# A nanobody against a molybdopterin synthase sulfur carrier

The target is the molybdopterin synthase sulfur carrier subunit from Bacteroidota.

Target sequence: MKILVFGQLTDIFGDSFVRMRDIPDTDTMVKRLEENYPALKKMKYLIAIDKEIVRENTLLSESCEISLLPPFSGG

Starting nanobody (VHH) sequence: DVQLVESGGGLVQPGGSLRLSCAASGFTIIRHAMGWFRQAPGKEREFIGAIMPGAGETFYAVSVKGRFTISRDNSKNTLYLQMNSLRPEDTAVYYCAAYIKDEDRPGEYYTYWGQGTLVTVSS

The predicted pose of the binder on its target:
């Protein structure tokens, strides 16, 4: 599955997207991203599924459009 | 000097529509992520939606998806929030926000807020 990346997050991944396999939910996605890209642990970011911001663990499917967004407020 | 000024708030009946404007100065809106937030009395500030720099992809909170639309007019340096199918629970002060990169300190970002515009949805 393809994870779109926006704003300053592109500096961490070196591209406007990252590909990952066999990711059942957003908690697992975050864990694997932070393992592969440790700099992400020091950043705030938002997760969107199909253009909708999610704030709780969300199931993923191959049809989901996944996006990582910079935060709009520090609090 | 970064400034955001919201306008267009008012009283509207349930099911009605309203368009909010956020006039920006001191920066160019196409270069920055921008968003809309709202705060009802006694509640925490709620994220409504955002628009990304450049191509302008938009993202929404579940509570407003399908009813609210974010757009911008780059020639007027103005962000818009079109609100349709309004409900009493949409009553709040609406704020525009900008996430602005510090040109002199790479990697640093600041969030700027407008003063807000009141929207009241009531019969």
């Amino acid at each position: 599955m393809k994870i779109l990346v926006f704003g300053q997050l592109t500096d961490i991944f070196g591209d406007s997207f990252v590909r990952m396999r066999d990711i059942p939910d957003t908690d697992t996605m975050v864990k694997r991203l932070e393992e592969n890209y440790p700099a992400l642990k020091k950043m705030k970011y938002l997760i969107a599924i199909d253009k909708e911001i999610v704030r709780e663990n969300t199931l993923l499917s191959e049809s989901c459009e996944i996006s990582l967004l910079p935060p709009f407020s520090g609090g | 000097d970064v400034q955001l000024v919201e306008s267009g708030g008012g009283l509207v009946q349930p099911g009605g529509s309203l368009r909010l404007s956020c006039a920006a100065s001191g920066f160019t809106i196409i270069r920055h992520a921008m968003g809309w937030f709202r705060q009802a009395p006694g509640k925490e500030r709620e994220f409504i939606g955002a628009i990304m720099p450049g191509a302008g992809e938009t993202f929404y909170a579940v509570s407003v998806k399908g009813r609210f639309t974010i757009s911008r007019d780059n020639s007027k340096n103005t962000l818009y929030l079109q609100m349709n199918s309004l409900r009493p629970e949409d009553t709040a002060v609406y704020y525009c926000a900008a996430y602005i990169k510090d040109e002199d300190r790479p990697g640093e970002y600041y969030t700027y807020w407008g003063q807000g515009t009141l929207v009241t949805v009531s019969s």

Nothing here comes from an assay: every structure and every effect on binding is a model's prediction.

## Around the target's Phe72 and Ser73

How does a variant carrying G35E and M52Q bind compared with the starting design? It is predicted to bind more weakly, so the starting design remains the current lead. There, the binder's framework Gly35 has no lasting contact, while Met52 in CDR2 lies against the target's Phe6 and Phe72. The variant cannot be placed reliably on the target. Added polarity near these aromatic rings may be the trouble, but neither change can be blamed alone.

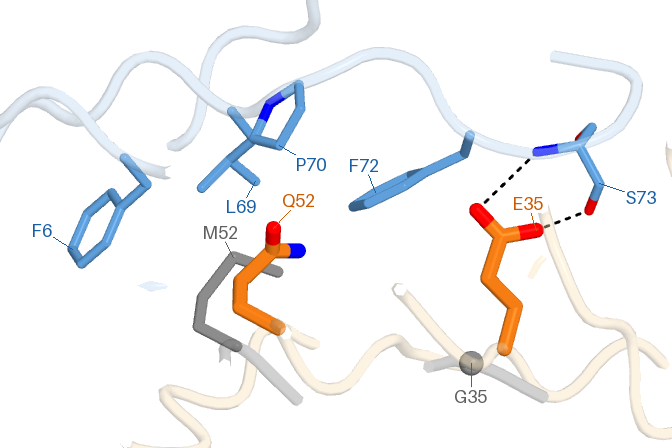
G35E and M52Q are shown with old side chains in gray, new ones in orange, and the target's Phe6, Leu69, Pro70, Phe72 and Ser73 in blue. Here and below, any dashes link polar atoms that lie close in one sampled model; only those that persist from model to model count as bonds in the text.

What does T111V do to the strength of the complex? Nothing notable in the prediction, and it is not kept. Threonine and the similarly sized valine both just graze the target's Ser73 from CDR3. Elsewhere, the binder's Arg45 gains a hydrogen bond to the target's Gly74 backbone, while the binder's Ala33 loses the target's Phe72, perhaps an even trade.

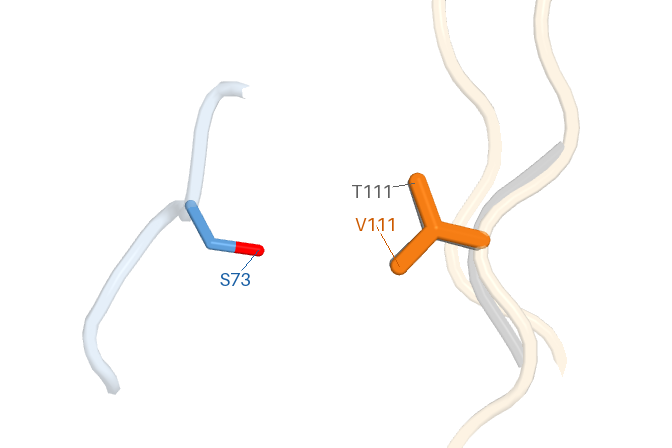
T111V is shown beside the target's Ser73, with the old binder laid onto the new pose.

Is M34V bad news for binding? No, the predicted effect is neutral, and the current lead stands. The binder's Met34 in CDR1 has no persistent contact, and valine only brushes the target's Phe72. The binder's Phe47 loses its contact with that ring at no evident cost.

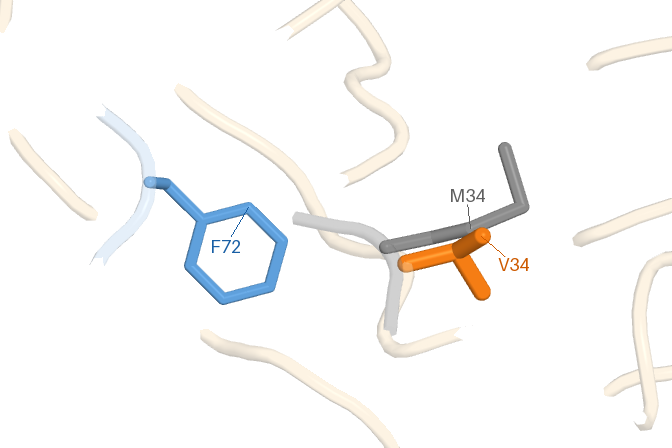
M34V is shown with the target's Phe72.

Does the A33P variant hold onto the target as well as before? Yes, and it is predicted to hold on better, becoming the current lead. The binder's Ala33 in CDR1 rests against the target's Phe72; proline keeps that contact and adds the target's Pro70. Its nonpolar ring probably fills this spot better and may stiffen the loop. The binder's Met52 also reaches Pro70 and its Thr111 hydrogen-bonds to the target's Ser73 backbone, although its Phe47 leaves Phe72.

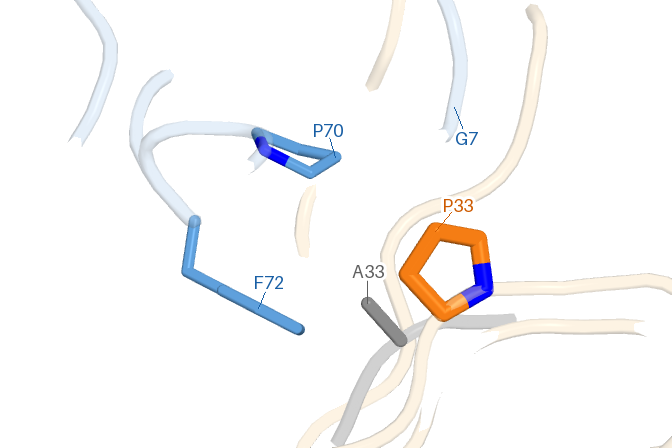
A33P is shown with the target's Gly7, Pro70 and Phe72.

## The CDR loops across the target's strands and tail

How does the F59L variant bind compared with the current lead? It is predicted to bind far more weakly and is dropped. The binder's Phe59 in CDR2 spans the target's Phe6, Ala48, Lys51, Ser67 and Leu69. With leucine, no dependable binding arrangement emerges, suggesting that this patch needs a broad, flat ring as well as nonpolar character.

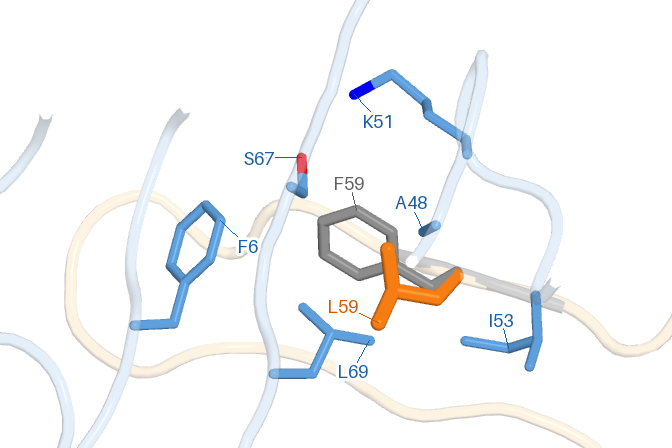
F59L is shown among the target's Phe6, Ala48, Lys51, Ile53, Ser67 and Leu69, with the variant laid onto the earlier pose.

What does K101R do to the strength of the complex? Its modelled strength hardly moves, so lysine stays. The binder's Lys101 in CDR3 only skims the target's Asp11, and arginine finds no regular partner. Exchanging positive side chains at this edge seems to matter little.

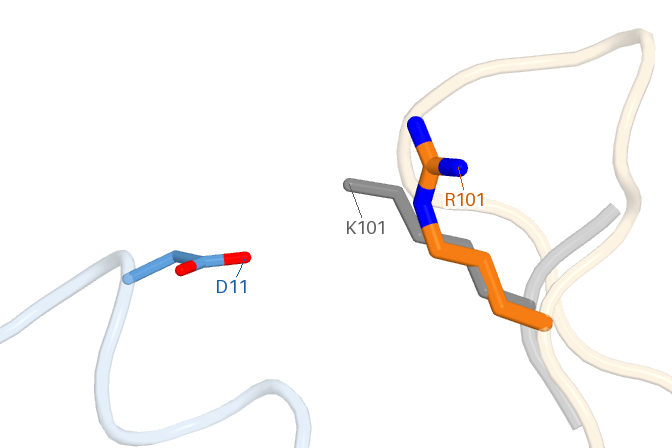
K101R is shown with the target's Asp11.

Does P33S spell trouble for binding? Yes, predicted binding suffers, and proline is retained. Serine still meets the target's Phe72, but both it and the binder's Met52 lose the target's Pro70. This supports the idea that proline's advantage comes from nonpolar contact around Pro70.

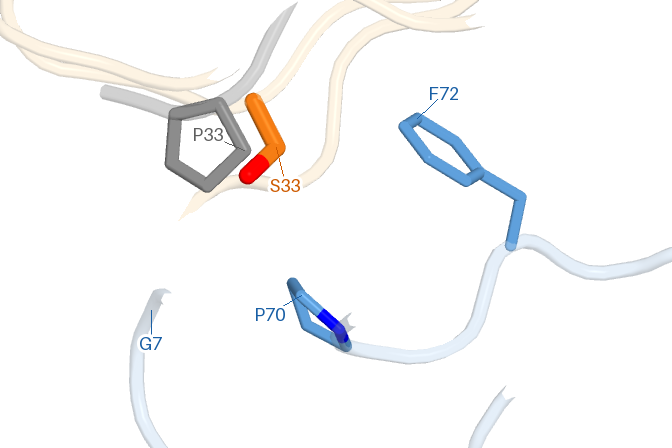
P33S is shown with the target's Gly7, Pro70 and Phe72.

Does the Y110T variant still hold onto the target as well? No, it is predicted to hold on less well and is set aside. The binder's Tyr110 in CDR3 covers the target's terminal Gly75, whereas threonine makes no lasting contact. The binder's Tyr99 also loses the target's Pro70 and Gln8, including a hydrogen bond to the latter. New contacts between the binder's Phe37 and Phe47 and the target's tail apparently do not compensate.

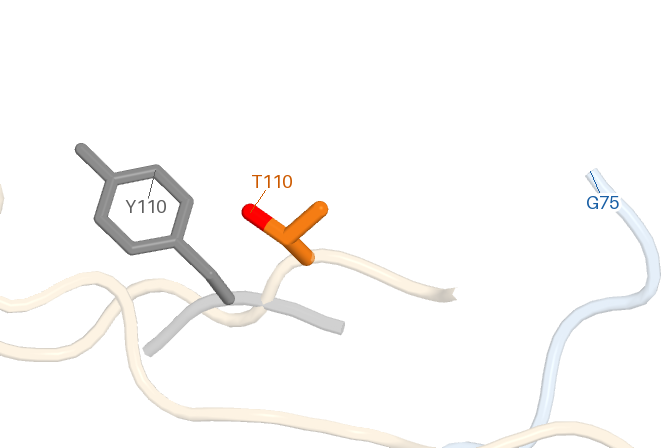
Y110T is shown with the target's Gly75.

How does the P33D variant compare with the current lead? It is predicted to bind far more weakly and is discarded. Where the binder's proline nestles against the target's Pro70 and Phe72, aspartate leaves the model without a trustworthy complex. Burying a negative charge against those nonpolar rings is probably costly.

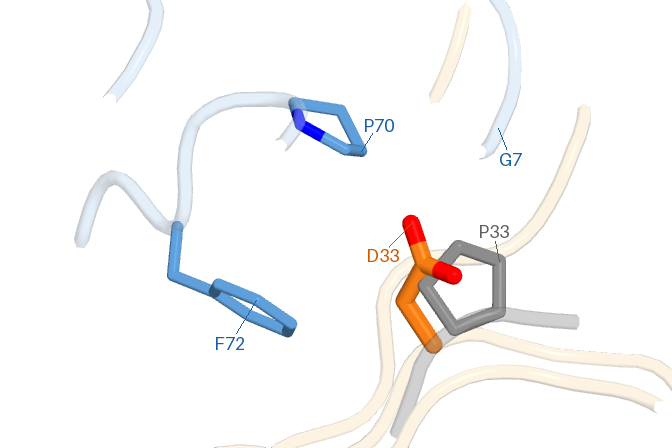
P33D is shown with the target's Gly7, Pro70 and Phe72.

What does M52V do to the complex? It greatly weakens it in the prediction, so methionine stays. The binder's Met52 contacts the target's Phe6 and Pro70, while the valine variant cannot be positioned with confidence. A short, branched side chain may lack the necessary reach. A need for both length and nonpolar character would also fit the earlier variant containing M52Q.

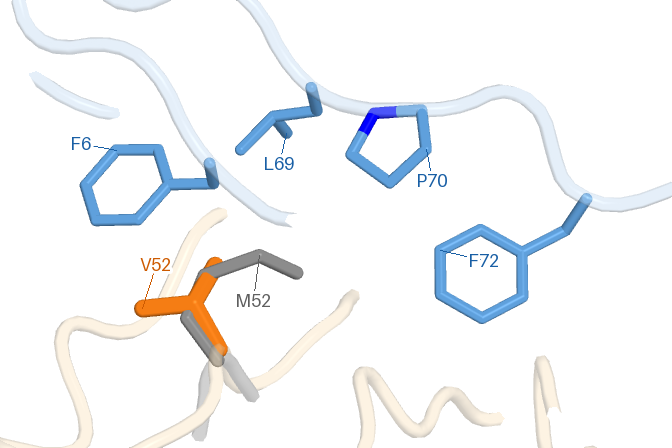
M52V is shown with the target's Phe6, Leu69, Pro70 and Phe72.

## Near the target's Leu4 and Lys51

Is the pair R31N and E57M bad news for binding? No, predicted binding rises, and both changes enter the current lead. Neither arginine nor asparagine at the binder's CDR1 position 31 makes a steady contact. In CDR2, Glu57 touches the target's Phe6 and forms a salt bridge with its Lys51, but sits near its negatively charged Glu65. Methionine instead lies against the target's Leu4 and Lys51. Relieved repulsion and nonpolar contact could explain the gain, though the trial does not separate the two changes.

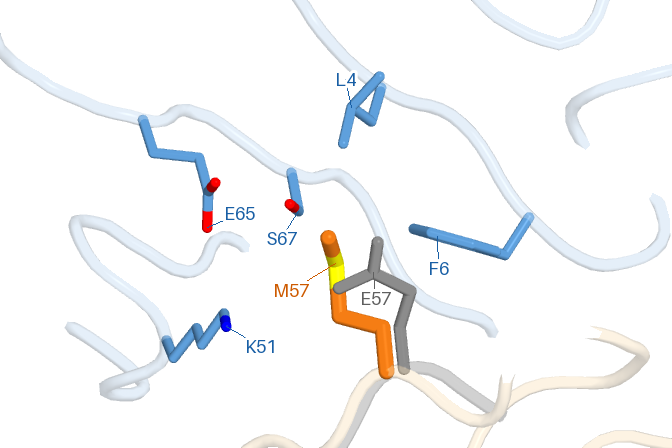
E57M is shown with the target's Leu4, Phe6, Lys51, Glu65 and Ser67.

Does the M57K variant keep its hold on the target? No, its predicted hold is far weaker, and methionine is kept. Lysine preserves the contacts with the target's Leu4 and Lys51 and adds a salt bridge to the target's Glu65, but brings a positive charge close to Lys51. With opposite target charges so near each other, either charge on the binder meets a repelling neighbor, which may favor a neutral side chain.

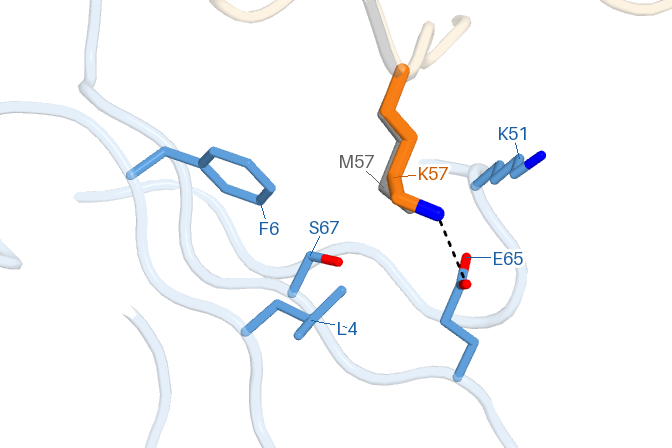
M57K is shown with the target's Leu4, Phe6, Lys51, Glu65 and Ser67.

## CDR3 against the target's Gln8 and tail

How does the Y109L variant bind relative to the current lead? Far more weakly, the model predicts, so it is dropped. The binder's Tyr109 leans on the target's Gln8, whereas leucine only grazes the target's Gln8, Pro70 and Pro71. The binder's Tyr99 loses its hydrogen bond to Gln8, and its Phe47 and Met52 lose the target's Leu46 and Leu69, respectively, though the framework gains tail contacts. The tyrosine may help seat the surrounding interface.

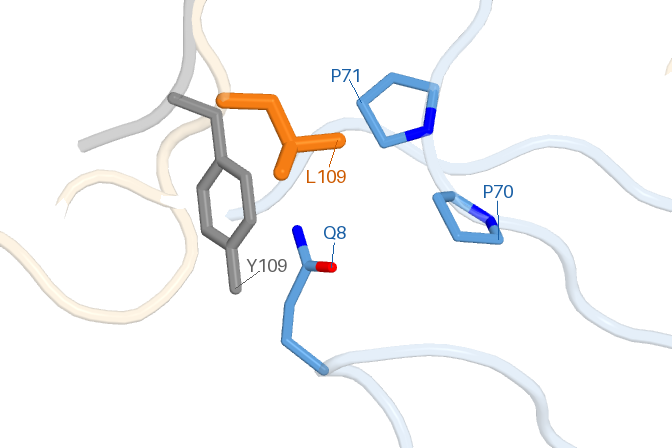
Y109L is shown with the target's Gln8, Pro70 and Pro71, with the old binder laid onto the new pose.

What does Y110N do to the strength of the complex? It lowers the predicted strength and is not adopted. Like threonine, asparagine gives up the contact between the binder's Tyr110 and the target's Gly75. Smaller polar side chains seem unable to cover the tip of the tail.

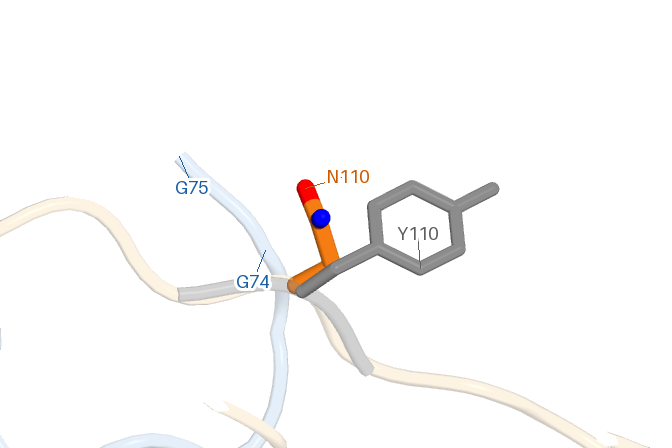
Y110N is shown with the target's Gly74 and Gly75.

Are M57F and Y109L together bad news? Yes, predicted binding suffers greatly, and neither is kept. Phenylalanine at binder position 57 trades the target's Leu4 and Lys51 for its Phe6. The binder's Leu109 again scarcely reaches the target's Gln8, its Tyr99 loses the hydrogen bond there, and its Pro33 leaves the target's Pro70. Because Y109L alone causes a large predicted loss, the effect of M57F remains unclear.

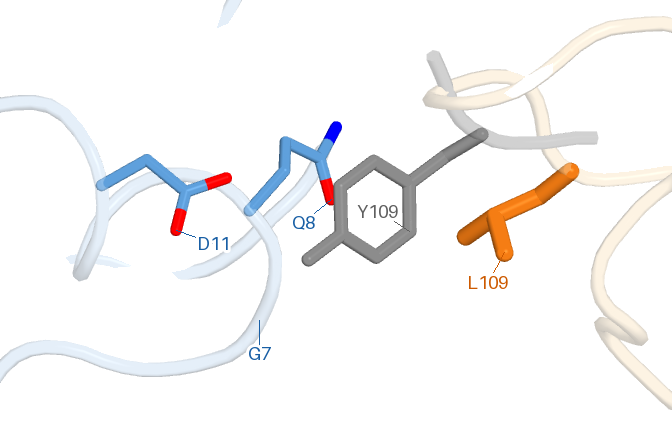
Y109L is shown with the target's Gly7, Gln8 and Asp11.

Does the T111I variant hold on as well as before? No, it is expected to hold on far less well, so threonine stays. The binder's Thr111 now sits against the target's Phe72, while isoleucine merely brushes the neighboring Ser73. Despite some new contacts, the binder's Pro33, Phe47 and Met52 lose the target's Pro70, Leu46 and Leu69, respectively. Extra bulk is a plausible cause, since valine is tolerated, although that result comes from the starting design.

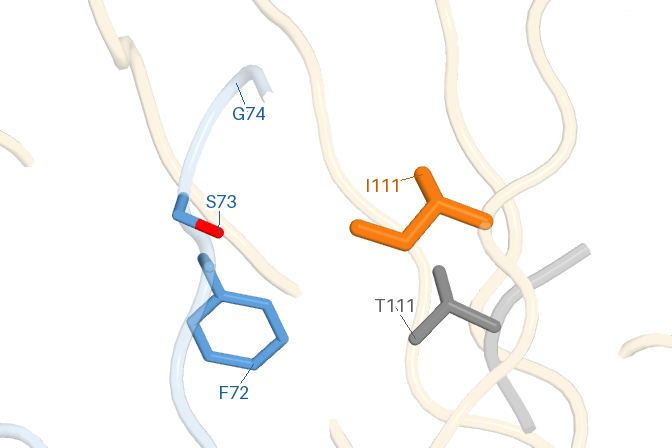
T111I is shown with the target's Phe72, Ser73 and Gly74.

How does a variant with M34Q and Y109F bind compared with the current lead? It is predicted to bind more weakly and is set aside. Binder position 34 still just skims the target's Phe72, and position 109 still leans on the target's Gln8, but the binder's Met52 loses the target's Leu69. These contacts explain little, and either change could be responsible.

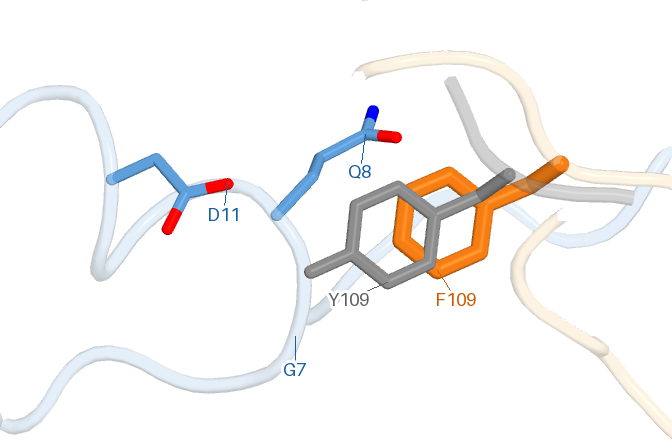
Y109F is shown with the target's Gly7, Gln8 and Asp11.

What does Y99R do to the strength of the complex? It strengthens it greatly in the prediction, and the variant becomes the current lead. The binder's Tyr99 hydrogen-bonds to the target's Gln8 and lies against its Gln8, Pro70, Pro71 and Phe72. Arginine retains a Gln8 hydrogen bond and the Phe72 contact, and adds hydrogen bonds to the target's backbone at Pro71 and Gly74. Its long side chain, tipped with hydrogen-bond donors, probably suits the tail's exposed carbonyl groups.

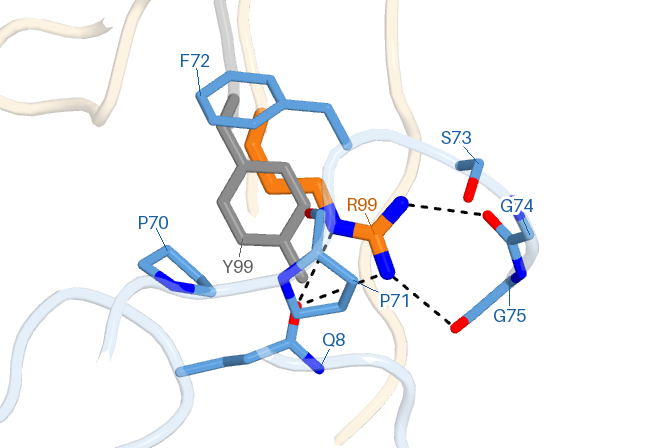
Y99R is shown with the target's Gln8 and its tail from Pro70 to Gly75.

## What this target wants from a binder

The best design overall carries R31N, A33P, E57M and Y99R. It has a confidently modelled interface and is predicted to bind far better than the starting design.

Final sequence: DVQLVESGGGLVQPGGSLRLSCAASGFTIINHPMGWFRQAPGKEREFIGAIMPGAGMTFYAVSVKGRFTISRDNSKNTLYLQMNSLRPEDTAVYYCAARIKDEDRPGEYYTYWGQGTLVTVSS

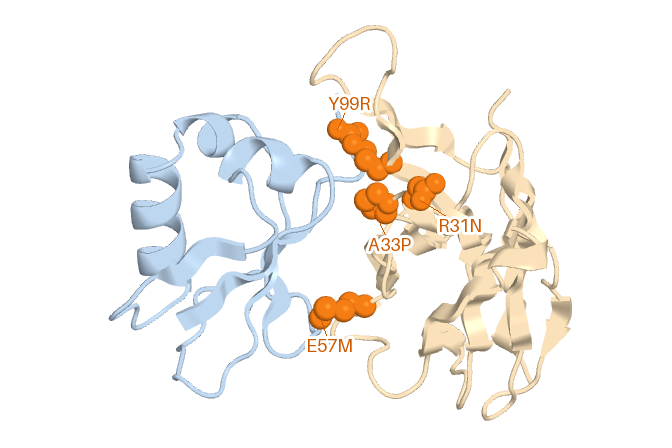
The whole final complex is shown with the target in pale blue, the binder in pale orange and side chains that differ from the start as orange spheres.

The predictions favor close-fitting nonpolar side chains over the target's Phe6, Leu69 and Pro70: an aromatic ring at binder position 59, a long, flexible methionine at 52 and proline at 33. At binder position 57, near the target's Lys51 and Glu65, they favor neutral methionine.

In CDR3, they favor arginine at 99 to hydrogen-bond with the target's Gln8 and tail backbone, tyrosines at 109 and 110, and a small residue at 111. In the final model, the binder's Tyr109 also hydrogen-bonds to the target's Asp11, and its Thr111 to the target's Phe72 backbone.

The framework makes contacts too, although no trial changes the residues involved. The binder's Phe37 and Phe47 provide nonpolar surface, its Tyr60 pairs backbone to backbone with the target's Lys51 and Ile53, and its Lys65 forms a salt bridge with the target's Glu52.

On the binder, the predictions argue against polar or charged residues at 33, lysine at 57, smaller side chains at 52, 59, 109 or 110, and extra bulk at 111.